The target is a Defence against restriction A C-terminal domain-containing protein from Eubacteriales, and the sequence used here may be just one domain of it. The site combines a proline-containing loop with neighboring strands, and the binder is an antibody Fv.

Target sequence: MGFEDMRYYSTQRPITPGSFPKPEGNTIEQIVNFPAKTYVDEIWKQAWGYIDYEKPLSEKDASDYELTQGGAYH

Starting Fv: VH: QVQLQQSGPEVVKPGASVKMSCKASGYTSDNIFIHWVRQKPGQGLDWIGYILLNYGLTDYDEKFKGKATLTSDTSTSTAYMELSSLRSEDTAVYYCARSAQIEELPNILDYWGQGTLVTVSS VL: DIVMTQSPDSLAVSLGERVTMNCKSSQSLLIRGSKKNFLAWYQQKPGQSPKLLIYWASTRASGVPDRFSGSGSGTDFTLTISSVQAEDVAVYYCQQLYLGYTFGGGTKLEIK

In silico complex, binder last:
Amino acid sequence: MGFEDMRYYSTQRPITPGSFPKPEGNTIEQIVNFPAKTYVDEIWKQAWGYIDYEKPLSEKDASDYELTQGGAYH
Amino acid sequence: QVQLQQSGPEVVKPGASVKMSCKASGYTSDNIFIHWVRQKPGQGLDWIGYILLNYGLTDYDEKFKGKATLTSDTSTSTAYMELSSLRSEDTAVYYCARSAQIEELPNILDYWGQGTLVTVSS
Amino acid sequence: DIVMTQSPDSLAVSLGERVTMNCKSSQSLLIRGSKKNFLAWYQQKPGQSPKLLIYWASTRASGVPDRFSGSGSGTDFTLTISSVQAEDVAVYYCQQLYLGYTFGGGTKLEIK
Repeated sequence: MGFEDMRYYSTQRPITPGSFPKPEGNTIEQIVNFPAKTYVDEIWKQAWGYIDYEKPLSEKDASDYELTQGGAYH
Repeated sequence: QVQLQQSGPEVVKPGASVKMSCKASGYTSDNIFIHWVRQKPGQGLDWIGYILLNYGLTDYDEKFKGKATLTSDTSTSTAYMELSSLRSEDTAVYYCARSAQIEELPNILDYWGQGTLVTVSS
Repeated sequence: DIVMTQSPDSLAVSLGERVTMNCKSSQSLLIRGSKKNFLAWYQQKPGQSPKLLIYWASTRASGVPDRFSGSGSGTDFTLTISSVQAEDVAVYYCQQLYLGYTFGGGTKLEIK
């Protein structure tokens, strides 16, 4: 299981304090912001960066914070 | 070198609005955040919000939503904060401060303006 | 919401003394994979704007003297000045950068 399944891309804004969920029982493994908005092949969208979590987010949390899950589909 | 120049002091009556400016220079990144921080006389620091200068994206502390409005003018590299419905407890120095989007901690406030004093008096 | 608590509220020391001041957060500021704490320290001298001293809890910002050091992890953090100088008279603020931008209440340092 790679980070792609628990990697979430921010497509609408840079990742900043408060722009991402911290669900109970989940842990943020890393935060990476790109130097500029960058096309990401695995989601077929541009993104500002990504967050890696220990566990997947719920669909509601990902949607509410405008995060696109990485490794599930490509 | 990064510089942040803020507009001059304001004296206004309760109920008025004020719009202050923060002109940024000396940066090389598209991802320049301008943050606004309030300091009431003799008190600590309260984060208000930020604007991503070249994109107009904003975020606010909950207690300042509806009170503060952040805008920007990319052609002049200037951020603006408008405070509405001013009351005496809004008397404070208002700072702008910069952070750049680099790596994992993009929101440290590494450069601060000189502050704008807003005095609300009846 | 993360609450940031600084202690003491103020302290007075002699020139050359070692000073410690504390900052506590209501939640951990540690990003587990990178092992970095999203905490910064600022110095505000009388009549001046704040100035960044420390980020990631322990990394000195450019131009900050070696006598300033930050330590701690998770919820408990310390700023240390190894040998206080006259120009260190200021209020020192910590700030969390994890779930927002909350400042601590500050610790005022004076020379007696």

All structures here are models, so read every effect on binding as a prediction, not a measurement. Numbering runs sequentially along each chain and follows no antibody scheme. Each variant is built on and compared with the best design so far, which I call the template.

## Variant 1

The light chain takes I to V at position 31, G to N at 33 and Y to L at 101. In the starting design, these residues respectively lie against target I28, hydrogen-bond backbone to backbone with target E29, and rest on target P17.

The predicted effect on binding is strongly unfavorable. No reliable pose emerges, so the contacts cannot say which mutation is responsible.

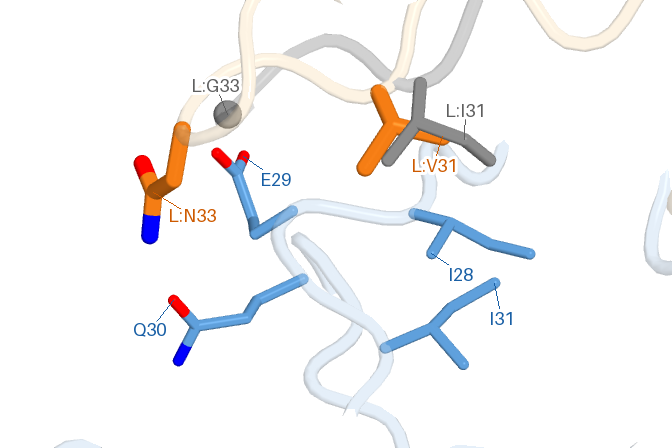
Light-chain I to V at 31 and G to N at 33 near target I28, E29, Q30 and I31, with old side chains gray, new ones orange and target residues blue. Each close-up shows one of several predicted models, with close polar atoms joined by dashes; some don't hold up in repeat predictions, and the text doesn't count them.

## Variant 2

The mutations are heavy-chain L to Q at position 57 and N to M at 107, plus light-chain I to M at 31. L57 sits against target R13, N107 against T16 and P17, and I31 against I28.

Following these mutations, predicted binding is about unchanged, and the template stays. Light-chain M31 reaches target F20 and K22 as well as I28, but heavy-chain Q57 and M107 only graze the target, and hydrogen bonds to target T16 and R13 disappear. Gains and losses may simply cancel.

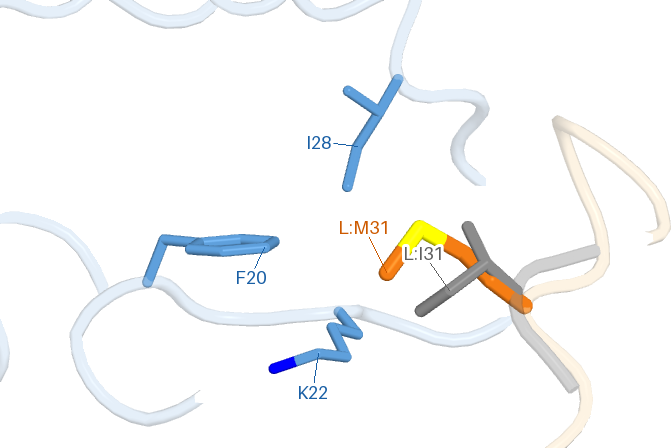
Light-chain I to M at 31 with target F20, K22 and I28, the old binder overlaid on the new pose.

## Variant 3

Heavy-chain L to Y at position 57 comes with light-chain G to H at 33 and L to E at 99. The original residues meet target R13, the E29 backbone and K22, respectively.

Against the template, predicted binding is judged far worse. A glutamate near K22 looks attractive on paper, but the complex cannot be placed with confidence, leaving the cause open.

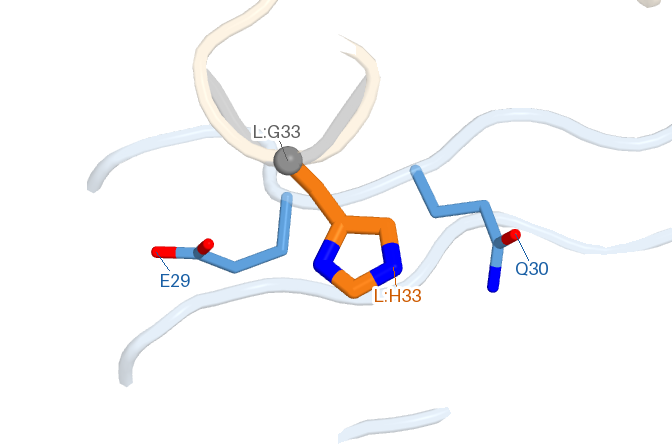
Light-chain G to H at 33 beside target E29 and Q30.

## Variant 4

Both mutations are in light-chain CDR3: L to F at position 97 and L to T at 99. L97 only brushes target P17, while L99 leans on K22.

Relative to the template, this is predicted to be a poorer binder. F97 remains marginal, and T99 gives up K22 for a faint touch on P17 and G18. Threonine is probably too short to reach the greasy stem of that lysine.

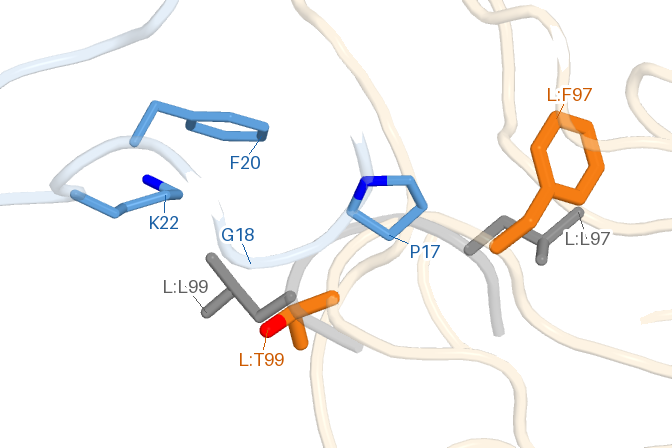
Light-chain L to T at 99 and L to F at 97, with target P17, G18, F20 and K22.

## Variant 5

Here we have heavy-chain Y to S at position 55 and light-chain L to F at 99. Y55 lies against target W48, and L99 against K22.

Introduced together, they are a predicted setback. S55 has no stable contact, F99 moves to target G18, and heavy-chain T58 loses its hydrogen bond to R13. Uncovering the tryptophan or leaving the lysine could each account for the drop.

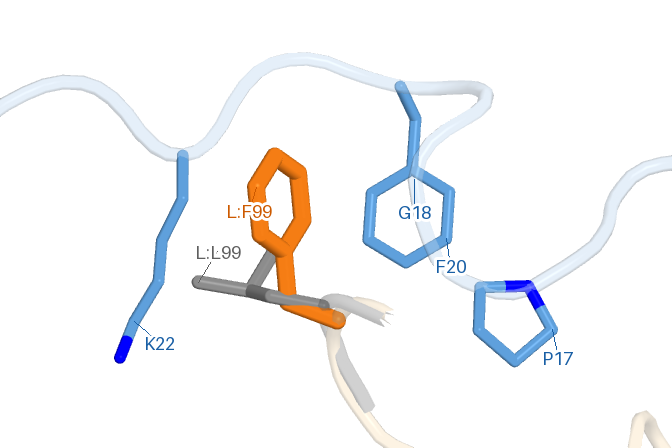
Light-chain L to F at 99 near target P17, G18, F20 and K22.

## Variant 6

The pair is heavy-chain Y to H at position 55 and light-chain G to R at 33. Y55 contacts target W48, while G33 offers only its backbone bond to E29.

The predicted effect is favorable, and both mutations enter the template. H55 still covers W48. R33 keeps the backbone bond, lies along target E29 and Q30, and forms salt bridges with D5 and D52. A long, positive side chain suits this acidic patch, making it the likelier contributor, though it is not tested alone.

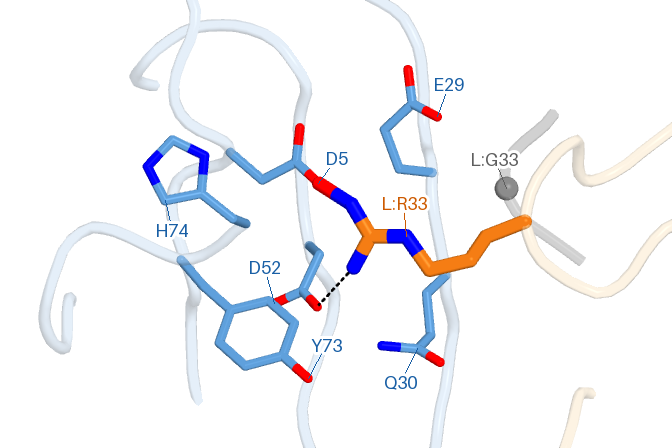
Light-chain G to R at 33 among target D5, E29, Q30 and D52.

## Variant 7

The heavy chain takes L to F at position 52, H to Y at 55 and Q to L at 101. In the template, L52 touches target P14 and H55 touches W48. Q101 sits against P14 and N33 and hydrogen-bonds to the F34 backbone.

With these mutations, the complex shows greatly improved predicted binding, and all three carry forward. F52, the restored Y55 and L101 all contact target W48, with F52 and L101 also on P14. L101 keeps N33 but cannot make the hydrogen bond. My reading is that enclosing the proline and tryptophan in a nonpolar cluster more than repays that loss.

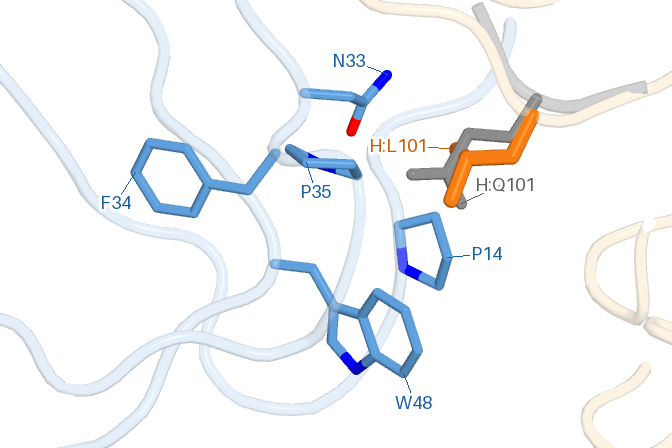
Heavy-chain Q to L at 101 with target P14, N33, F34 and W48.

## Variant 8

Heavy-chain I to V at position 102 joins light-chain Y to K at 98 and G to L at 100. I102 skims target N33, and G100 skims P17 and G18. Y98 rests on target F20 and I28 and shares a backbone hydrogen bond with G18.

This variant's predicted binding comes out far worse than the template's, with no dependable pose. Lysine may suit that hydrophobic surface poorly, or leucine may crowd a spot that fits glycine.

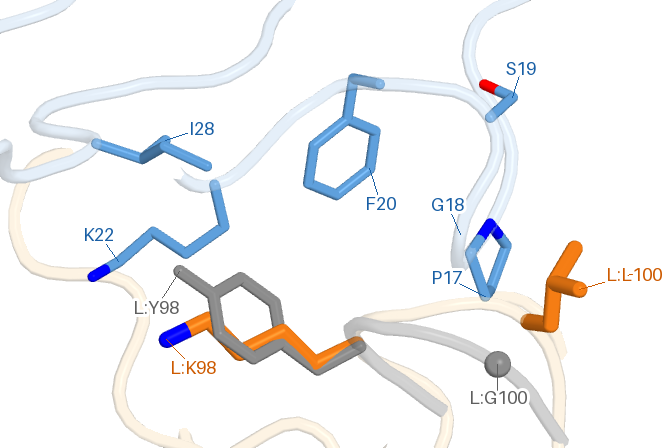
Light-chain Y to K at 98 and G to L at 100, overlaid on the template's pose near target P17, G18, F20 and I28.

## Variant 9

The heavy-chain mutations are F to N at position 52 and T to V at 58. F52 spans target P14 and W48, and T58 makes a backbone hydrogen bond to R13.

Relative to the template, they are expected to make a much poorer binder. The model settles on no convincing complex. A small polar residue in the nonpolar cluster is a plausible cause, but V58 cannot be excluded.

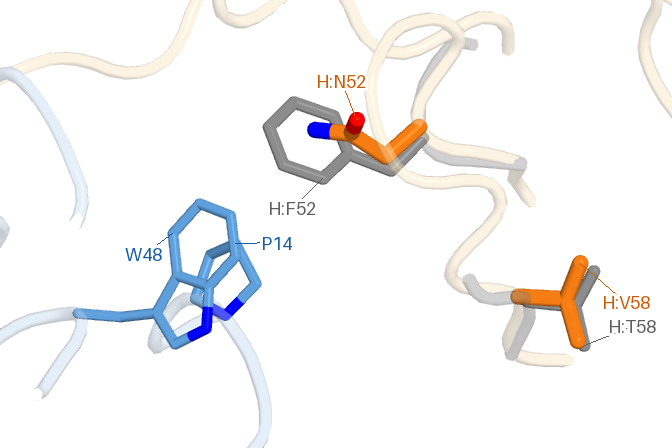
Heavy-chain F to N at 52 and T to V at 58, with target P14 and W48.

## Variant 10

Two positions revert to their starting residues: heavy-chain L to Q at position 101 and light-chain R to G at 33. L101 contacts target P14, N33 and W48, while R33 bridges to D5 and lies along E29 and Q30.

The double reversion is a setback for predicted binding. Q101 retains only N33, and G33 only the backbone bond to E29. This supports the value of L101 and R33 as a pair without dividing the credit.

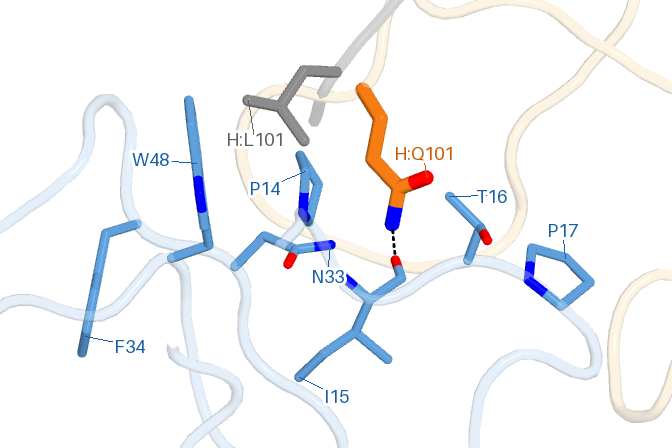
Heavy-chain L to Q at 101 near target P14, N33, F34 and W48.

## Variant 11

Heavy-chain F to D at position 52 is paired with light-chain G to N at 100. F52 covers target P14 and W48, whereas G100 hardly meets P17 and G18.

The computed effect is strongly unfavorable, and no trustworthy pose results. Burying a charge beside tryptophan should be costly, which echoes variant 9. Replacing G100 is also a suspect, as in variant 8.

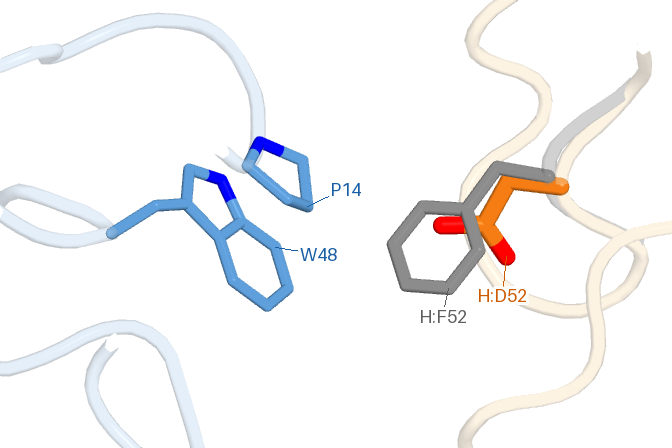
Heavy-chain F to D at 52, overlaid on the template's pose beside target P14 and W48.

## Variant 12

The mutations are heavy-chain N to S at position 31 and light-chain R to W at 33. N31 hydrogen-bonds to the target P35 backbone, and R33 engages D5, E29 and Q30.

Following this change, the complex shows impaired predicted binding. S31 loses its hydrogen bond. W33 holds on to E29 and Q30 and even adds a hydrogen bond to E29, but the D5 salt bridge is gone. Bulk may be no substitute for charge here, although S31 could share the blame.

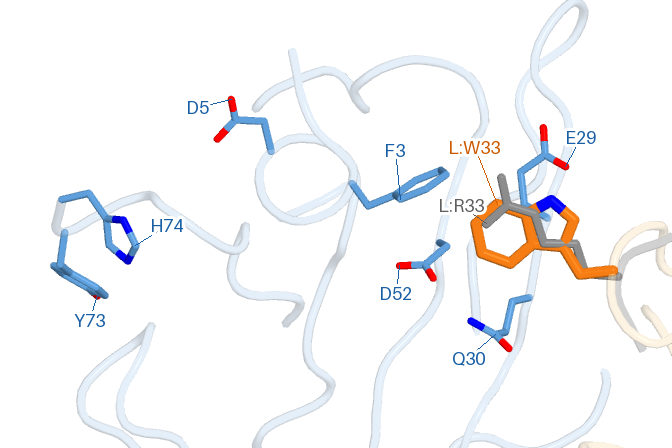
Light-chain R to W at 33 among target D5, E29, Q30 and D52.

## Variant 13

Heavy-chain F to L at position 33 accompanies light-chain Y to F at 98 and Y to Q at 101. F33 rests on target P14 and T16, Y98 on F20 and I28 with a backbone bond to G18, and Y101 on P17.

Compared with the template, predicted binding is judged much weaker. L33 loses P14, F98 adds K22 but drops the G18 bond, and Q101 stays on P17. Heavy-chain F52 and L101 both leave target W48, suggesting that the disturbance spreads into the nonpolar cluster.

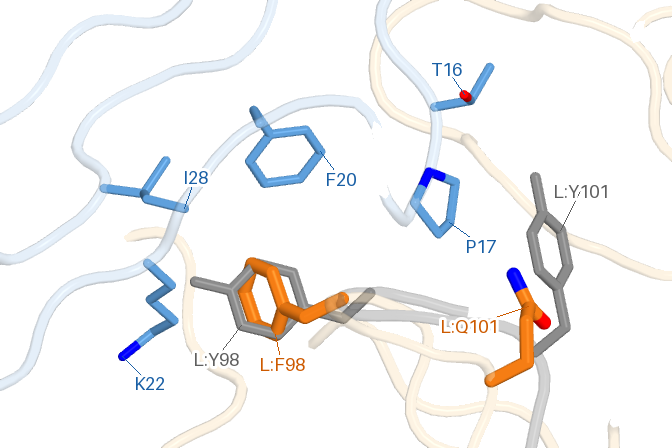
Light-chain Y to F at 98 and Y to Q at 101, with target P17, F20, K22 and I28.

## Variant 14

This one combines heavy-chain N to F at position 31 and Y to I at 50 with light-chain S to D at 34. N31 bonds to the target P35 backbone, Y50 both hydrogen-bonds to and rests on T16, and S34 grazes E29.

These make the Fv a far poorer binder in the prediction. F31 gains packing against target P35, A36 and W48, and D34 meets Q30, but I50 loses steady contact. Heavy-chain L101 leaves W48, and light-chain R33 ends up near the like charge of target R7. The added packing apparently cannot cover these losses.

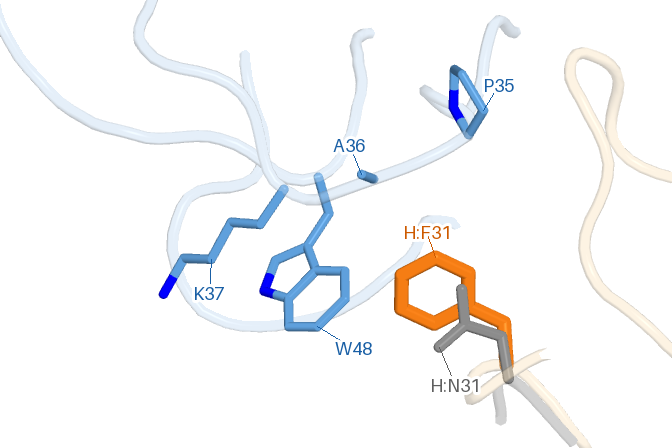
Heavy-chain N to F at 31 beside target P35, A36 and W48.

## Variant 15

The heavy chain takes Y to F at position 50, Y to E at 55 and L to R at 101. Y50 holds target T16, Y55 lies on W48, and L101 contacts P14, N33 and W48.

Introduced into the template, they are a large predicted setback. F50, lacking the hydroxyl, loses the hydrogen bond and nearly all contact with T16. E55 and R101 still reach W48, and R101 bonds to the target backbone at F34 and P35. Those bonds probably fail to offset the loosened hold on T16 and the charges placed around the tryptophan.

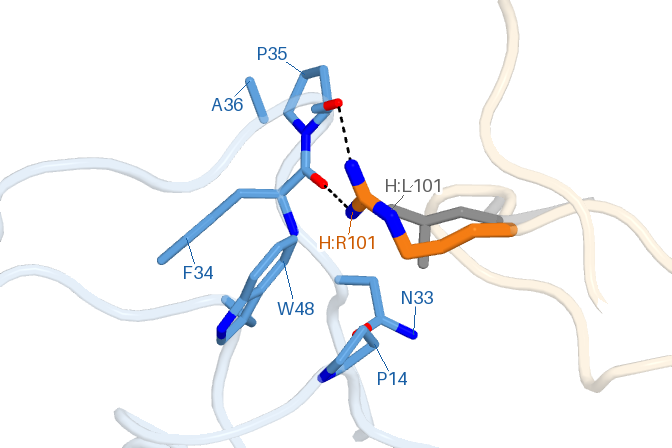
Heavy-chain L to R at 101 with target P14, F34, P35 and W48.

## Variant 16

The mutations are heavy-chain L to E at position 101 and E to D at 103, plus light-chain R to Y at 33. L101 sits on target P14, N33 and W48. E103 touches V32 and pairs with the N33 backbone, and R33 engages D5, E29 and Q30.

The predicted effect on binding is strongly unfavorable. Without a credible pose, I can only suspect the charge added to the nonpolar cluster and the one removed from beside D5.

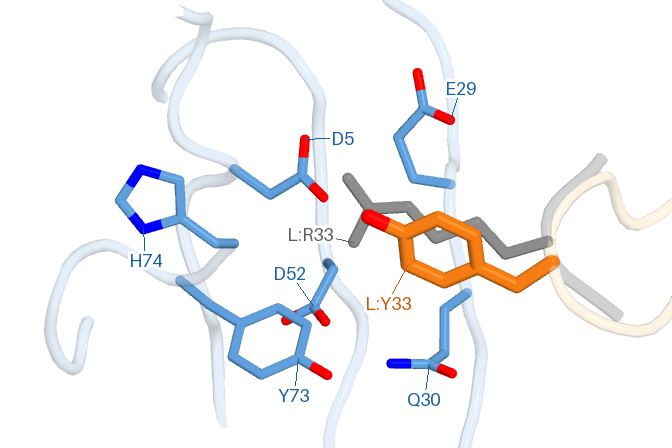
Light-chain R to Y at 33, overlaid on the template's pose near target D5, E29, Q30 and D52.

## What the target wants

The best design overall is variant 7, with a confidently modeled interface and far better predicted binding than the start. Its net mutations are heavy-chain L to F at position 52 and Q to L at 101, and light-chain G to R at 33.

Final Fv: VH: QVQLQQSGPEVVKPGASVKMSCKASGYTSDNIFIHWVRQKPGQGLDWIGYIFLNYGLTDYDEKFKGKATLTSDTSTSTAYMELSSLRSEDTAVYYCARSALIEELPNILDYWGQGTLVTVSS VL: DIVMTQSPDSLAVSLGERVTMNCKSSQSLLIRRSKKNFLAWYQQKPGQSPKLLIYWASTRASGVPDRFSGSGSGTDFTLTISSVQAEDVAVYYCQQLYLGYTFGGGTKLEIK

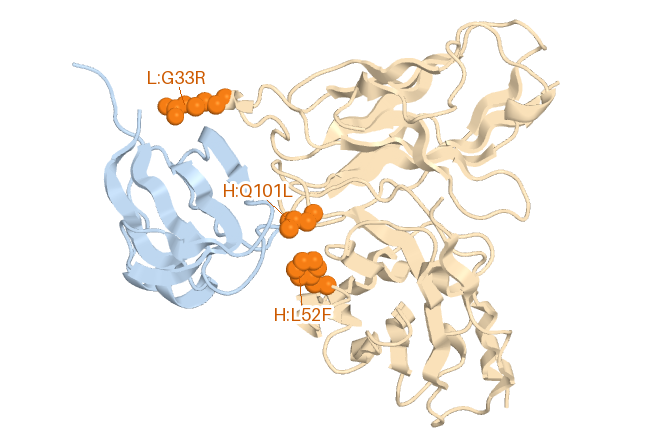
The final complex, with the target pale blue, the binder pale orange and side chains that differ from the start as orange spheres.

The predictions favor aromatic and aliphatic side chains around target P14 and W48, supplied by heavy-chain F33, F52, Y55 and L101. They also favor a long, positive residue at light-chain 33, reaching target D5 while its backbone pairs with E29. Light-chain R32 adds a salt bridge to E29.

Along the target loop, the preferred design keeps heavy-chain Y50 with its hydroxyl for T16, and heavy-chain L105 against I15 through P17, F20 and I31. Light-chain Y98, L99 and Y101 cover target F20, I28, K22 and P17. Hydrogen bonds from heavy-chain N31, T58 and E103 to target P35, R13 and N33 complete the interface.

The predictions argue against small polar or charged residues around W48, losing the tyrosine at heavy-chain 50, and replacing light-chain R33, L99 or G100. Since every variant carries several mutations, treat these as patterns across variants, with no single substitution established on its own.